# Designing an antibody Fv against a helix-hairpin-helix protein

The target is a helix-hairpin-helix DNA-binding motif class 1 domain-containing protein from Polyangiaceae.

Target sequence: MLDGGIADAEVPATAVLPDGRVVLNLASAEDLRRLPGIGPTKAAGILALRMKLKRFRKIEDLRRVKGIGRRSLERLRPLCVVDPP

Starting binder, with heavy (HC) and light (LC) chains each numbered sequentially: VH: EVQLQESGPSLVKPSQTLSLTCSVTGDSIADGEWSWIRKFPGNKLEYMGYIDTDGITGYHPSLKSRISITRDTSKNQHYLQLSSVTTEDTATYYCANDNEGYWGEGTLVTVSA VL: DIVLTQSPATLSVTPGDSVSLSCRASQSVSNLLHWYQQKSHESPRLLIKYISERNSGIPSRFSGSGSGTDFTLSINSVETEDFGMYFCQQDSPDTSTFGGGTKLEIK

Computed backbone of the complex, before any changes:
């Protein structure tokens, strides 16, 4: 049995979970742009905020990003986690 | 520098519709969440509602039957309409940007016969 | 539907005093709790955002703290320019609400 081959297939479990949810503290700009309503500008804003905060602590931190309001956050909530489970 | 300015009538008769305009400079309203807040005599603040980047609105439950918030991104303006006003709607009305906490100067609207 | 109760309603102090203003929520709130100052004939000014982060240009004598249902705005060594109304605001997903305010006035 070649566990190494299975381990290679587990990349990139760090930023996108098997169920498709994006891990906010690990996500690249490209990962973030897959989210509804998140274009290049908002993705850059999310990354800038992550750097400012050092890491996200709650999904509500995203409300601090320009253009992410109440409705946007609720659409994103089922599609993201802050940290890997 | 983002600036917000409310405009509209200062006196409205009961049962009429109150209509206010928020003019925004220094930023595009398409990129933010914009709200209306009013301050009653006695310093009570009420968050009336918002319009988001997708043009979707949310309203205070007590106002849902009477309120409409709309926008015109080509004019960089958003609007409040409040129908069937009574004297209890007398307040200073503010528009605001939710994310940055910028508020307009406010406009006093008196509802009186 | 979240009620914010601010206390005291009025706080009379001498410049140089340090004070704390209370905001209690009827149910637990997220980190979307903010503090505003409103002086006479001015629009509200955002002081503290997200419980404890000072807004740009806000003097360091202002600080915020708290969690869950209990939140505090602290002013270390009140200055004459600090007199006015103070409001807390919670910014939940369904709706936003404000507290009833605390009036900070000269003794």
């Amino acid at each position: 049995m070649l566990d190494g081959g299975i381990a290679d297939a587990e990349v990139p479990a760090t930023a996108v979970l098997p169920d498709g949810r994006v891990v906010l503290n690990l996500a690249s700009a490209e990962d973030l742009r897959r989210l509804p309503g998140i274009g290049p500008t908002k993705a850059a804003g999310i990354l800038a905020l992550r750097m400012k905060l050092k890491r996200f602590r709650k999904i509500e931190d995203l409300r601090r990003v320009k253009g992410i309001g109440r409705r946007s956050l609720e659409r994103l909530r089922p599609l993201c986690v802050v940290d890997p489970p | 520098e983002v600036q917000l300015q409310e405009s509209g009538p200062s006196l409205v008769k009961p049962s009429q519709t109150l209509s206010l305009t928020c003019s925004v400079t220094g930023d595009s309203i398409a990129d933010g969440e914009w709200s209306w807040i009013r301050k009653f005599p006695g310093n009570k603040l009420e968050y009336m509602g918002y319009i988001d980047t997708d043009g979707i609105t949310g309203y205070h439950p007590s106002l849902k039957s009477r309120i409409s918030i709309t926008r015109d991104t080509s004019k960089n303006q958003h609007y409040l309409q409040l129908s069937s006003v009574t004297t209890e709607d007398t307040a200073t009305y503010y528009c605001a940007n939710d994310n940055e906490g910028y508020w307009g100067e406010g406009t006093l609207v008196t509802v009186s016969a | 539907d979240i009620v914010l109760t601010q206390s005291p309603a009025t706080l009379s102090v001498t410049p140089g005093d340090s004070v704390s203003l209370s905001c209690r929520a009827s149910q637990s709130v997220s980190n979307l709790l903010h503090w505003y100052q409103q002086k006479s004939h001015e629009s509200p000014r955002l002081l503290i955002k997200y419980i404890s982060e000072r807004n740009s240009g806000i003097p360091s004598r202002f600080s915020g703290s708290g969690s869950g249902t209990d939140f505090t705005l602290s002013i270390n060594s009140v200055e004459t320019e600090d007199f006015g109304m103070y409001f807390c605001q919670q910014d939940s997903p369904d709706t936003s609400t404000f507290g009833g305010g605390t009036k900070l006035e000269i003794k």

Every structure and every effect on binding here is a computational prediction, not a measurement.

## Candidate 1

Problem: HC D27, in CDR-H1, forms a salt bridge with target K66. Does HC D27→N make a better binder than the starting design?

Solution: No, it is predicted to be a poorer binder, and the swap is dropped. No reliable pose emerges. Asparagine has a similar size, so the lost negative charge is the likely cause.

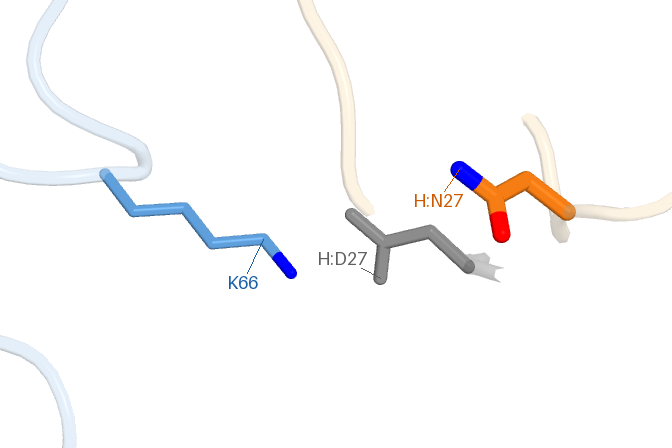
HC D27→N beside target K66, with the old side chain gray, the new one orange and the target blue. These views use one predicted model apiece and draw its polar contacts as dashes; a bond that most other predictions lack is treated as absent in the text.

## Candidate 2

Problem: The backbone of LC S92, in CDR-L3, hydrogen-bonds to target R70. How does LC S92→R rate?

Solution: Neutral, by prediction, so serine stays. Arginine finds no lasting partner, and a hydrogen bond to target R63 gained by LC D91 may offset losses elsewhere.

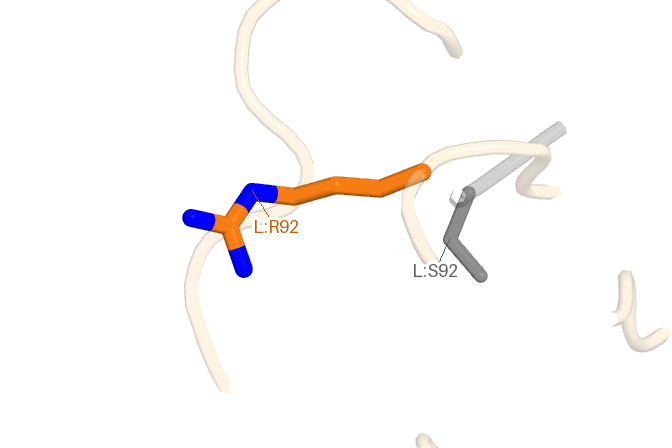
LC S92→R, with no target residue near enough to draw.

## Candidate 3

Problem: HC D31 grazes target K66 and G67, HC T53 rests on G67, and LC S92 bonds to target R70. Do HC D31→L, HC T53→I and LC S92→D change the binder's hold?

Solution: Yes, the modelled hold is far weaker, and all three are dropped. With no dependable pose, the contacts cannot explain why.

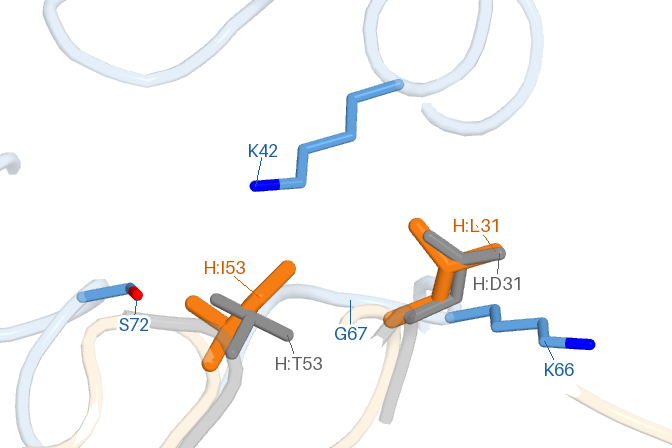
HC T53→I and HC D31→L near target K42, K66, G67 and S72.

## Candidate 4

Problem: LC Y50, in CDR-L2, lies against target R64. What is the expected effect of LC Y50→Q?

Solution: It is expected to diminish binding and is not kept. The pose is uncertain, but polar glutamine may offer too little nonpolar surface for this spot.

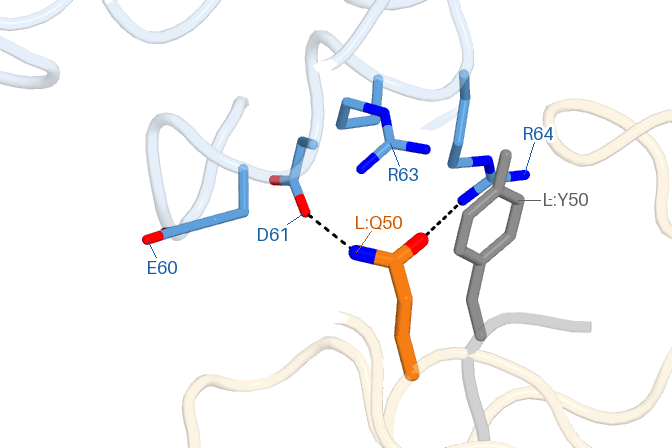
LC Y50→Q near target E60, D61, R63 and R64.

## Candidate 5

Problem: LC S30 touches target E60, LC E53 forms salt bridges with target K52 and R64, and LC S96 brushes target R70. Are LC S30→N, E53→R and S96→Q an improvement?

Solution: No, the prediction is a large regression with no settled pose, and none is kept. Arginine facing two positive residues plausibly repels them, though that swap is not tested alone.

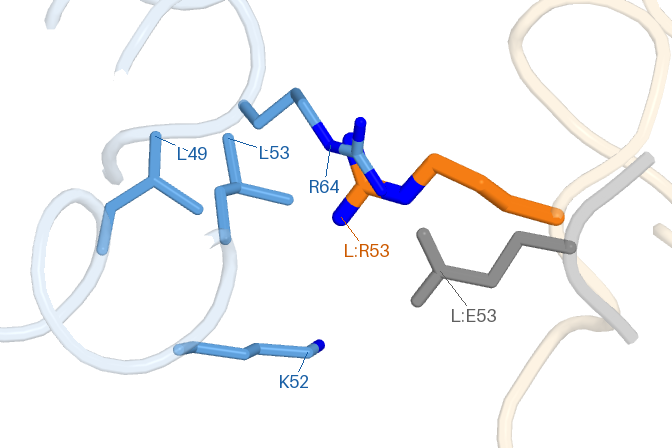
LC E53→R, laid onto the earlier design's pose, near target L49, K52, L53 and R64.

## Candidate 6

Problem: HC D27 pairs with target K66. Is HC D27→Q an upgrade over the best design so far?

Solution: No, it is a predicted downgrade without a reliable pose, so aspartate stays. Both neutral amides fall short despite their different lengths, which points to charge.

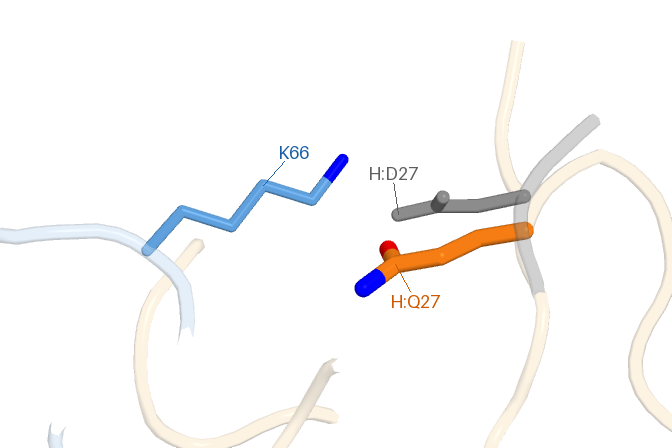
HC D27→Q beside target K66.

## Candidate 7

Problem: LC P93, in CDR-L3, sits against target E74. Does LC P93→N give a better binder?

Solution: Yes, it is predicted to bind better and is carried forward. LC N93 makes a backbone hydrogen bond to target R70 as LC S92 loses its own, and LC D91 gains one to target R63. HC Y50 and D52 lose their packing against target R71. Removing proline's constraint probably lets the loop place its backbone more favorably.

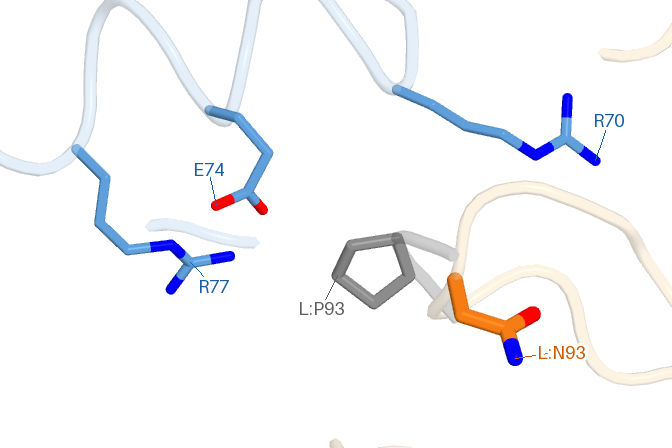
LC P93→N near target R70, E74 and R77.

## Candidate 8

Problem: In CDR-H2, HC D52 skims target R71 and HC I56 leans on it, while LC S96 just reaches target R70. How do HC D52→E, HC I56→G and LC S96→T rate?

Solution: Beneficial, by prediction, and all three are carried forward. HC E52 hydrogen-bonds to the target backbone at G69, R70, R71 and S72, and to the S72 side chain. HC G56 hardly meets R71, LC T96 hydrogen-bonds to R70, and HC D31 gains a salt bridge with target K42.

Glutamate's extra reach may let it cap the start of a target helix, where exposed backbone NH groups welcome negative charge. Still, this candidate cannot apportion the credit.

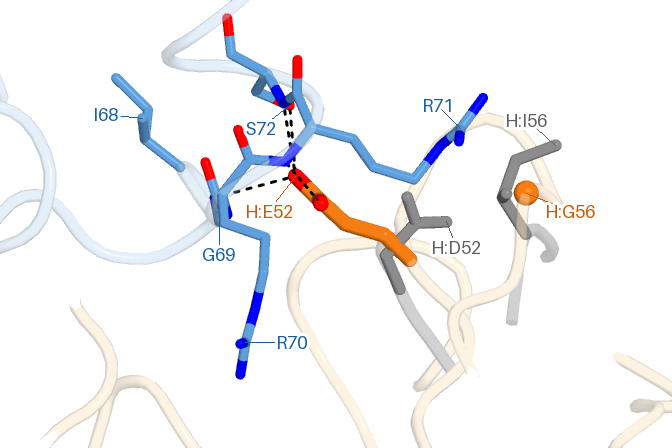
HC D52→E and HC I56→G near target I68 through S72.

## Candidate 9

Problem: LC Y50 lies against target R64 and hydrogen-bonds to the backbone of target R63. Does LC Y50→I change the hold?

Solution: Yes, the modelled hold improves, and the swap is carried forward. Isoleucine nestles among target L49, L53, D61 and R64. In CDR-H3, HC D98 and N99 gain backbone hydrogen bonds to R64, although HC D98 and LC E53 lose their salt bridges. A compact hydrophobic side chain probably suits the two leucines better than tyrosine or glutamine does.

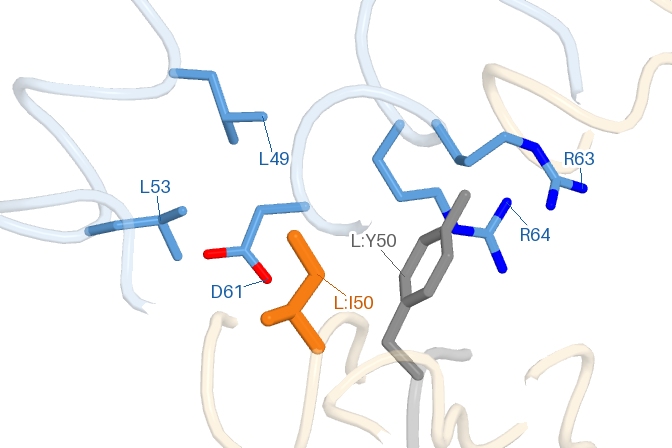
LC Y50→I among target L49, L53, D61, R63 and R64.

## Candidate 10

Problem: LC H34 and the backbone of HC D98 hydrogen-bond to target R64, and LC L32 rests on target E60 and R63. Are HC D98→E, LC L32→F and LC H34→W an improvement?

Solution: No, they are a large predicted regression and are discarded. LC F32 keeps both neighbors, but HC E98 and LC W34 make no stable contact, and HC N99 loses its hydrogen bonds. The larger side chains may crowd a close fit.

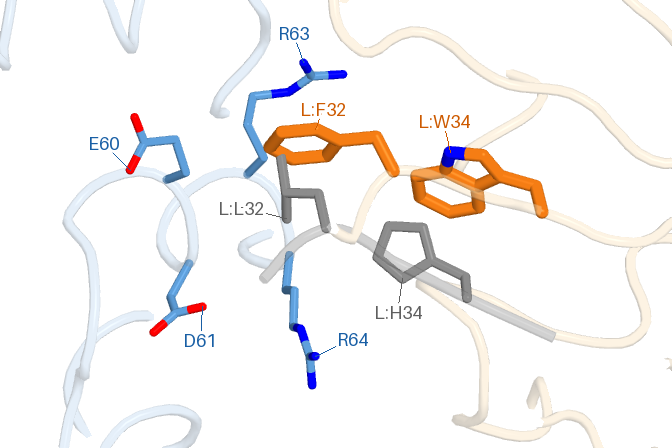
LC L32→F and LC H34→W near target E60, D61, R63 and R64.

## Candidate 11

Problem: HC D27 still forms its salt bridge with target K66. What should HC D27→E do to binding?

Solution: It is expected to have about no effect, so aspartate stays. Glutamate lies against K66 without the salt bridge. Given the earlier amides, nearby negative charge seems to matter more than exact pairing.

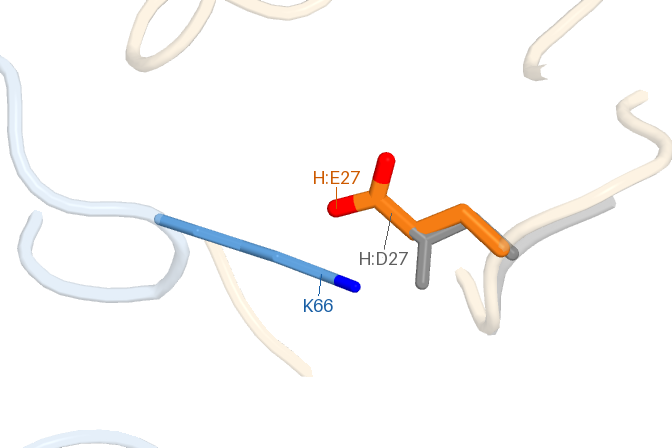
HC D27→E beside target K66.

## Candidate 12

Problem: HC D98 bonds to target R64 through its backbone. Is HC D98→E alone an upgrade?

Solution: No, it is a steep predicted downgrade and is dropped. Glutamate has no steady partner, and HC N99 loses hydrogen bonds to target R64 and I68. Charge is unchanged, so the extra length probably disturbs CDR-H3.

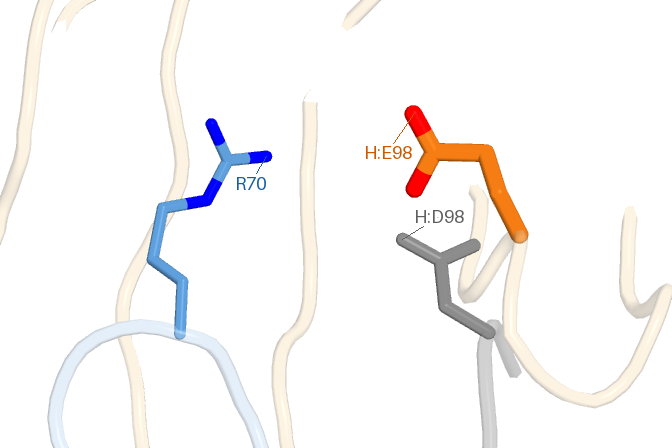
HC D98→E near target R70.

## Candidate 13

Problem: LC N31 touches target K58 and hydrogen-bonds to target D61, LC E53 rests on target K52 and L53, and LC D91 forms a salt bridge with target R63. Do LC N31→Y, E53→Y and D91→Q make a better binder?

Solution: No, the computed result is far poorer, and none is kept. LC Y31 meets target R57 and K58, LC Y53 meets target L53, and LC Q91 only grazes target R63 and R64. Packing may not repay the lost hydrogen bond and salt bridge, but no single swap can be blamed.

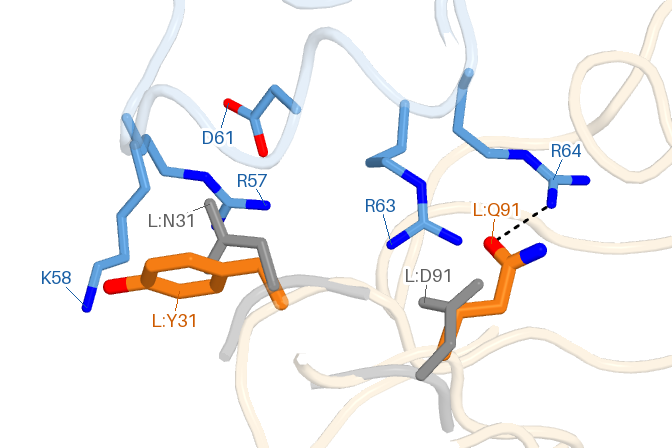
LC N31→Y and LC D91→Q near target R57, K58, D61, R63 and R64.

## Candidate 14

Problem: LC L32, in CDR-L1, fits against target E60 and R63. How does LC L32→F rate alone?

Solution: Very harmful, by prediction, so leucine stays. Phenylalanine keeps only E60, while HC E33 and N99 lose their bonds to R63. The ring probably unsettles an arginine that both binder chains use.

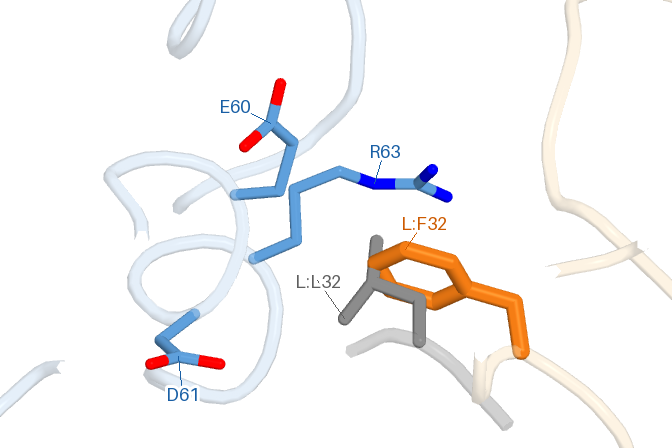
LC L32→F near target E60, D61 and R63.

## Candidate 15

Problem: HC E52 bonds to target G69 through S72, HC N99 bonds to target R63, R64 and I68, and LC I50 covers target L49 and L53. Do HC E52→D, HC N99→D and LC I50→Y change the hold?

Solution: Yes, the modelled hold weakens sharply, and all are rejected. The pose shifts: HC D52 trades the backbone bonds for a salt bridge with target R71, HC D99 merely brushes target G67, and LC Y50 leaves the leucines. Salt bridges form and break elsewhere, suggesting that charge pairing cannot replace close fit, though each swap's share is unknown.

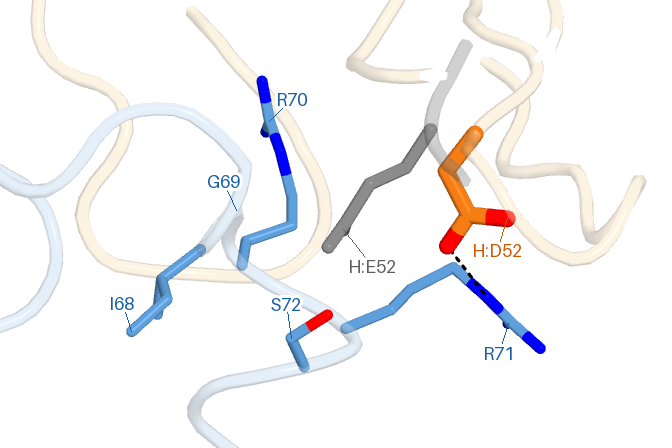
HC E52→D near target I68 through S72.

## Candidate 16

Problem: HC Y50 lies along target R70 and R71, LC L32 against target E60 and R63, and LC I50 by the target leucines. What is expected of HC Y50→L, LC L32→Q and LC I50→Q?

Solution: They are expected to diminish binding greatly and are dropped. No trustworthy pose emerges, so lost nonpolar packing is only a possible explanation.

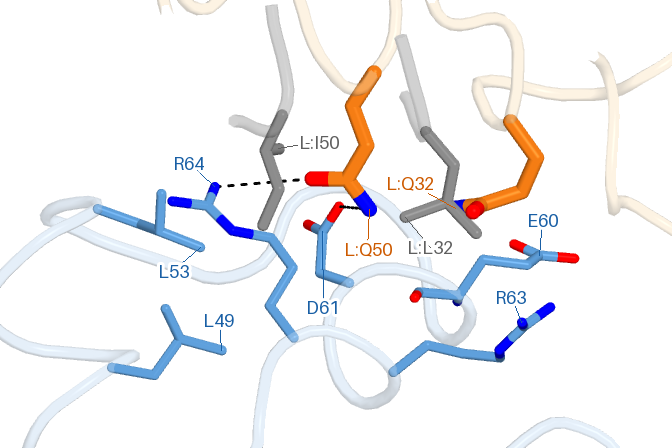
LC I50→Q and LC L32→Q near target L49, L53, E60, R63 and R64.

## Candidate 17

Problem: HC E33 forms salt bridges with target R63 and R70, LC N31 bonds to target D61, and LC Q89 skims target R64. Are HC E33→Y, LC N31→Y and LC Q89→D an improvement?

Solution: No, they are a large predicted regression and are discarded. The pose is unresolved; removing an acid that serves two arginines is a plausible but unisolated cause.

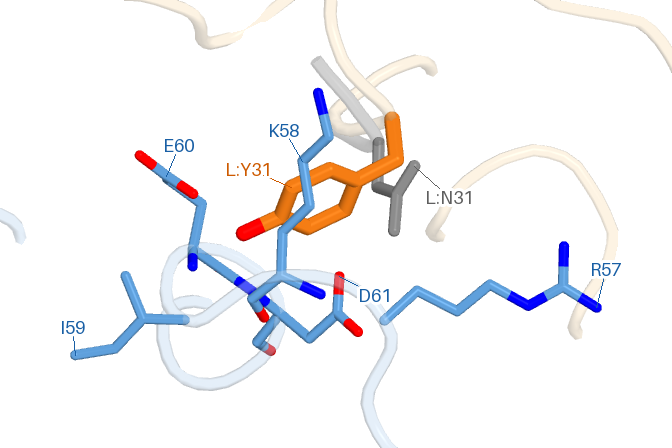
LC N31→Y, laid onto the earlier design's pose, near target R57 through D61.

## The best design and what the target wants

The overall best is candidate 9, predicted to bind far better than the start. It carries HC D52→E and I56→G, with LC Y50→I, P93→N and S96→T.

Final sequence: VH: EVQLQESGPSLVKPSQTLSLTCSVTGDSIADGEWSWIRKFPGNKLEYMGYIETDGGTGYHPSLKSRISITRDTSKNQHYLQLSSVTTEDTATYYCANDNEGYWGEGTLVTVSA VL: DIVLTQSPATLSVTPGDSVSLSCRASQSVSNLLHWYQQKSHESPRLLIKIISERNSGIPSRFSGSGSGTDFTLSINSVETEDFGMYFCQQDSNDTTTFGGGTKLEIK

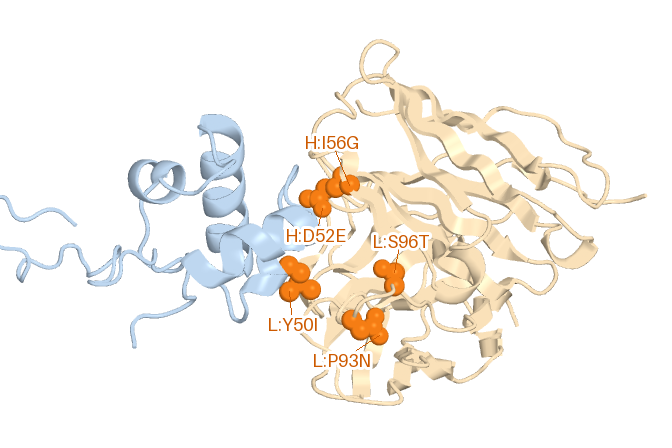
The final complex, with the target pale blue, the binder pale orange and the changed side chains as orange spheres.

The predictions favor acids facing this positively charged surface: HC D27 at target K66, HC E33 at target R63 and R70, and LC D91 at R63. They also favor HC E52 reaching the target backbone at G69 through S72, compact hydrophobic LC I50 against target L49 and L53, and LC N93 in place of proline. Around target R63 and R64, they favor preserving the close fit of LC L32, HC D98 and HC N99.

They argue against neutralizing HC D27, putting glutamine at LC position 50, or enlarging LC L32 or HC D98. Even a conservative swap depends on its setting: aspartate to glutamate is part of a predicted gain at HC position 52, neutral at 27 and very costly at 98.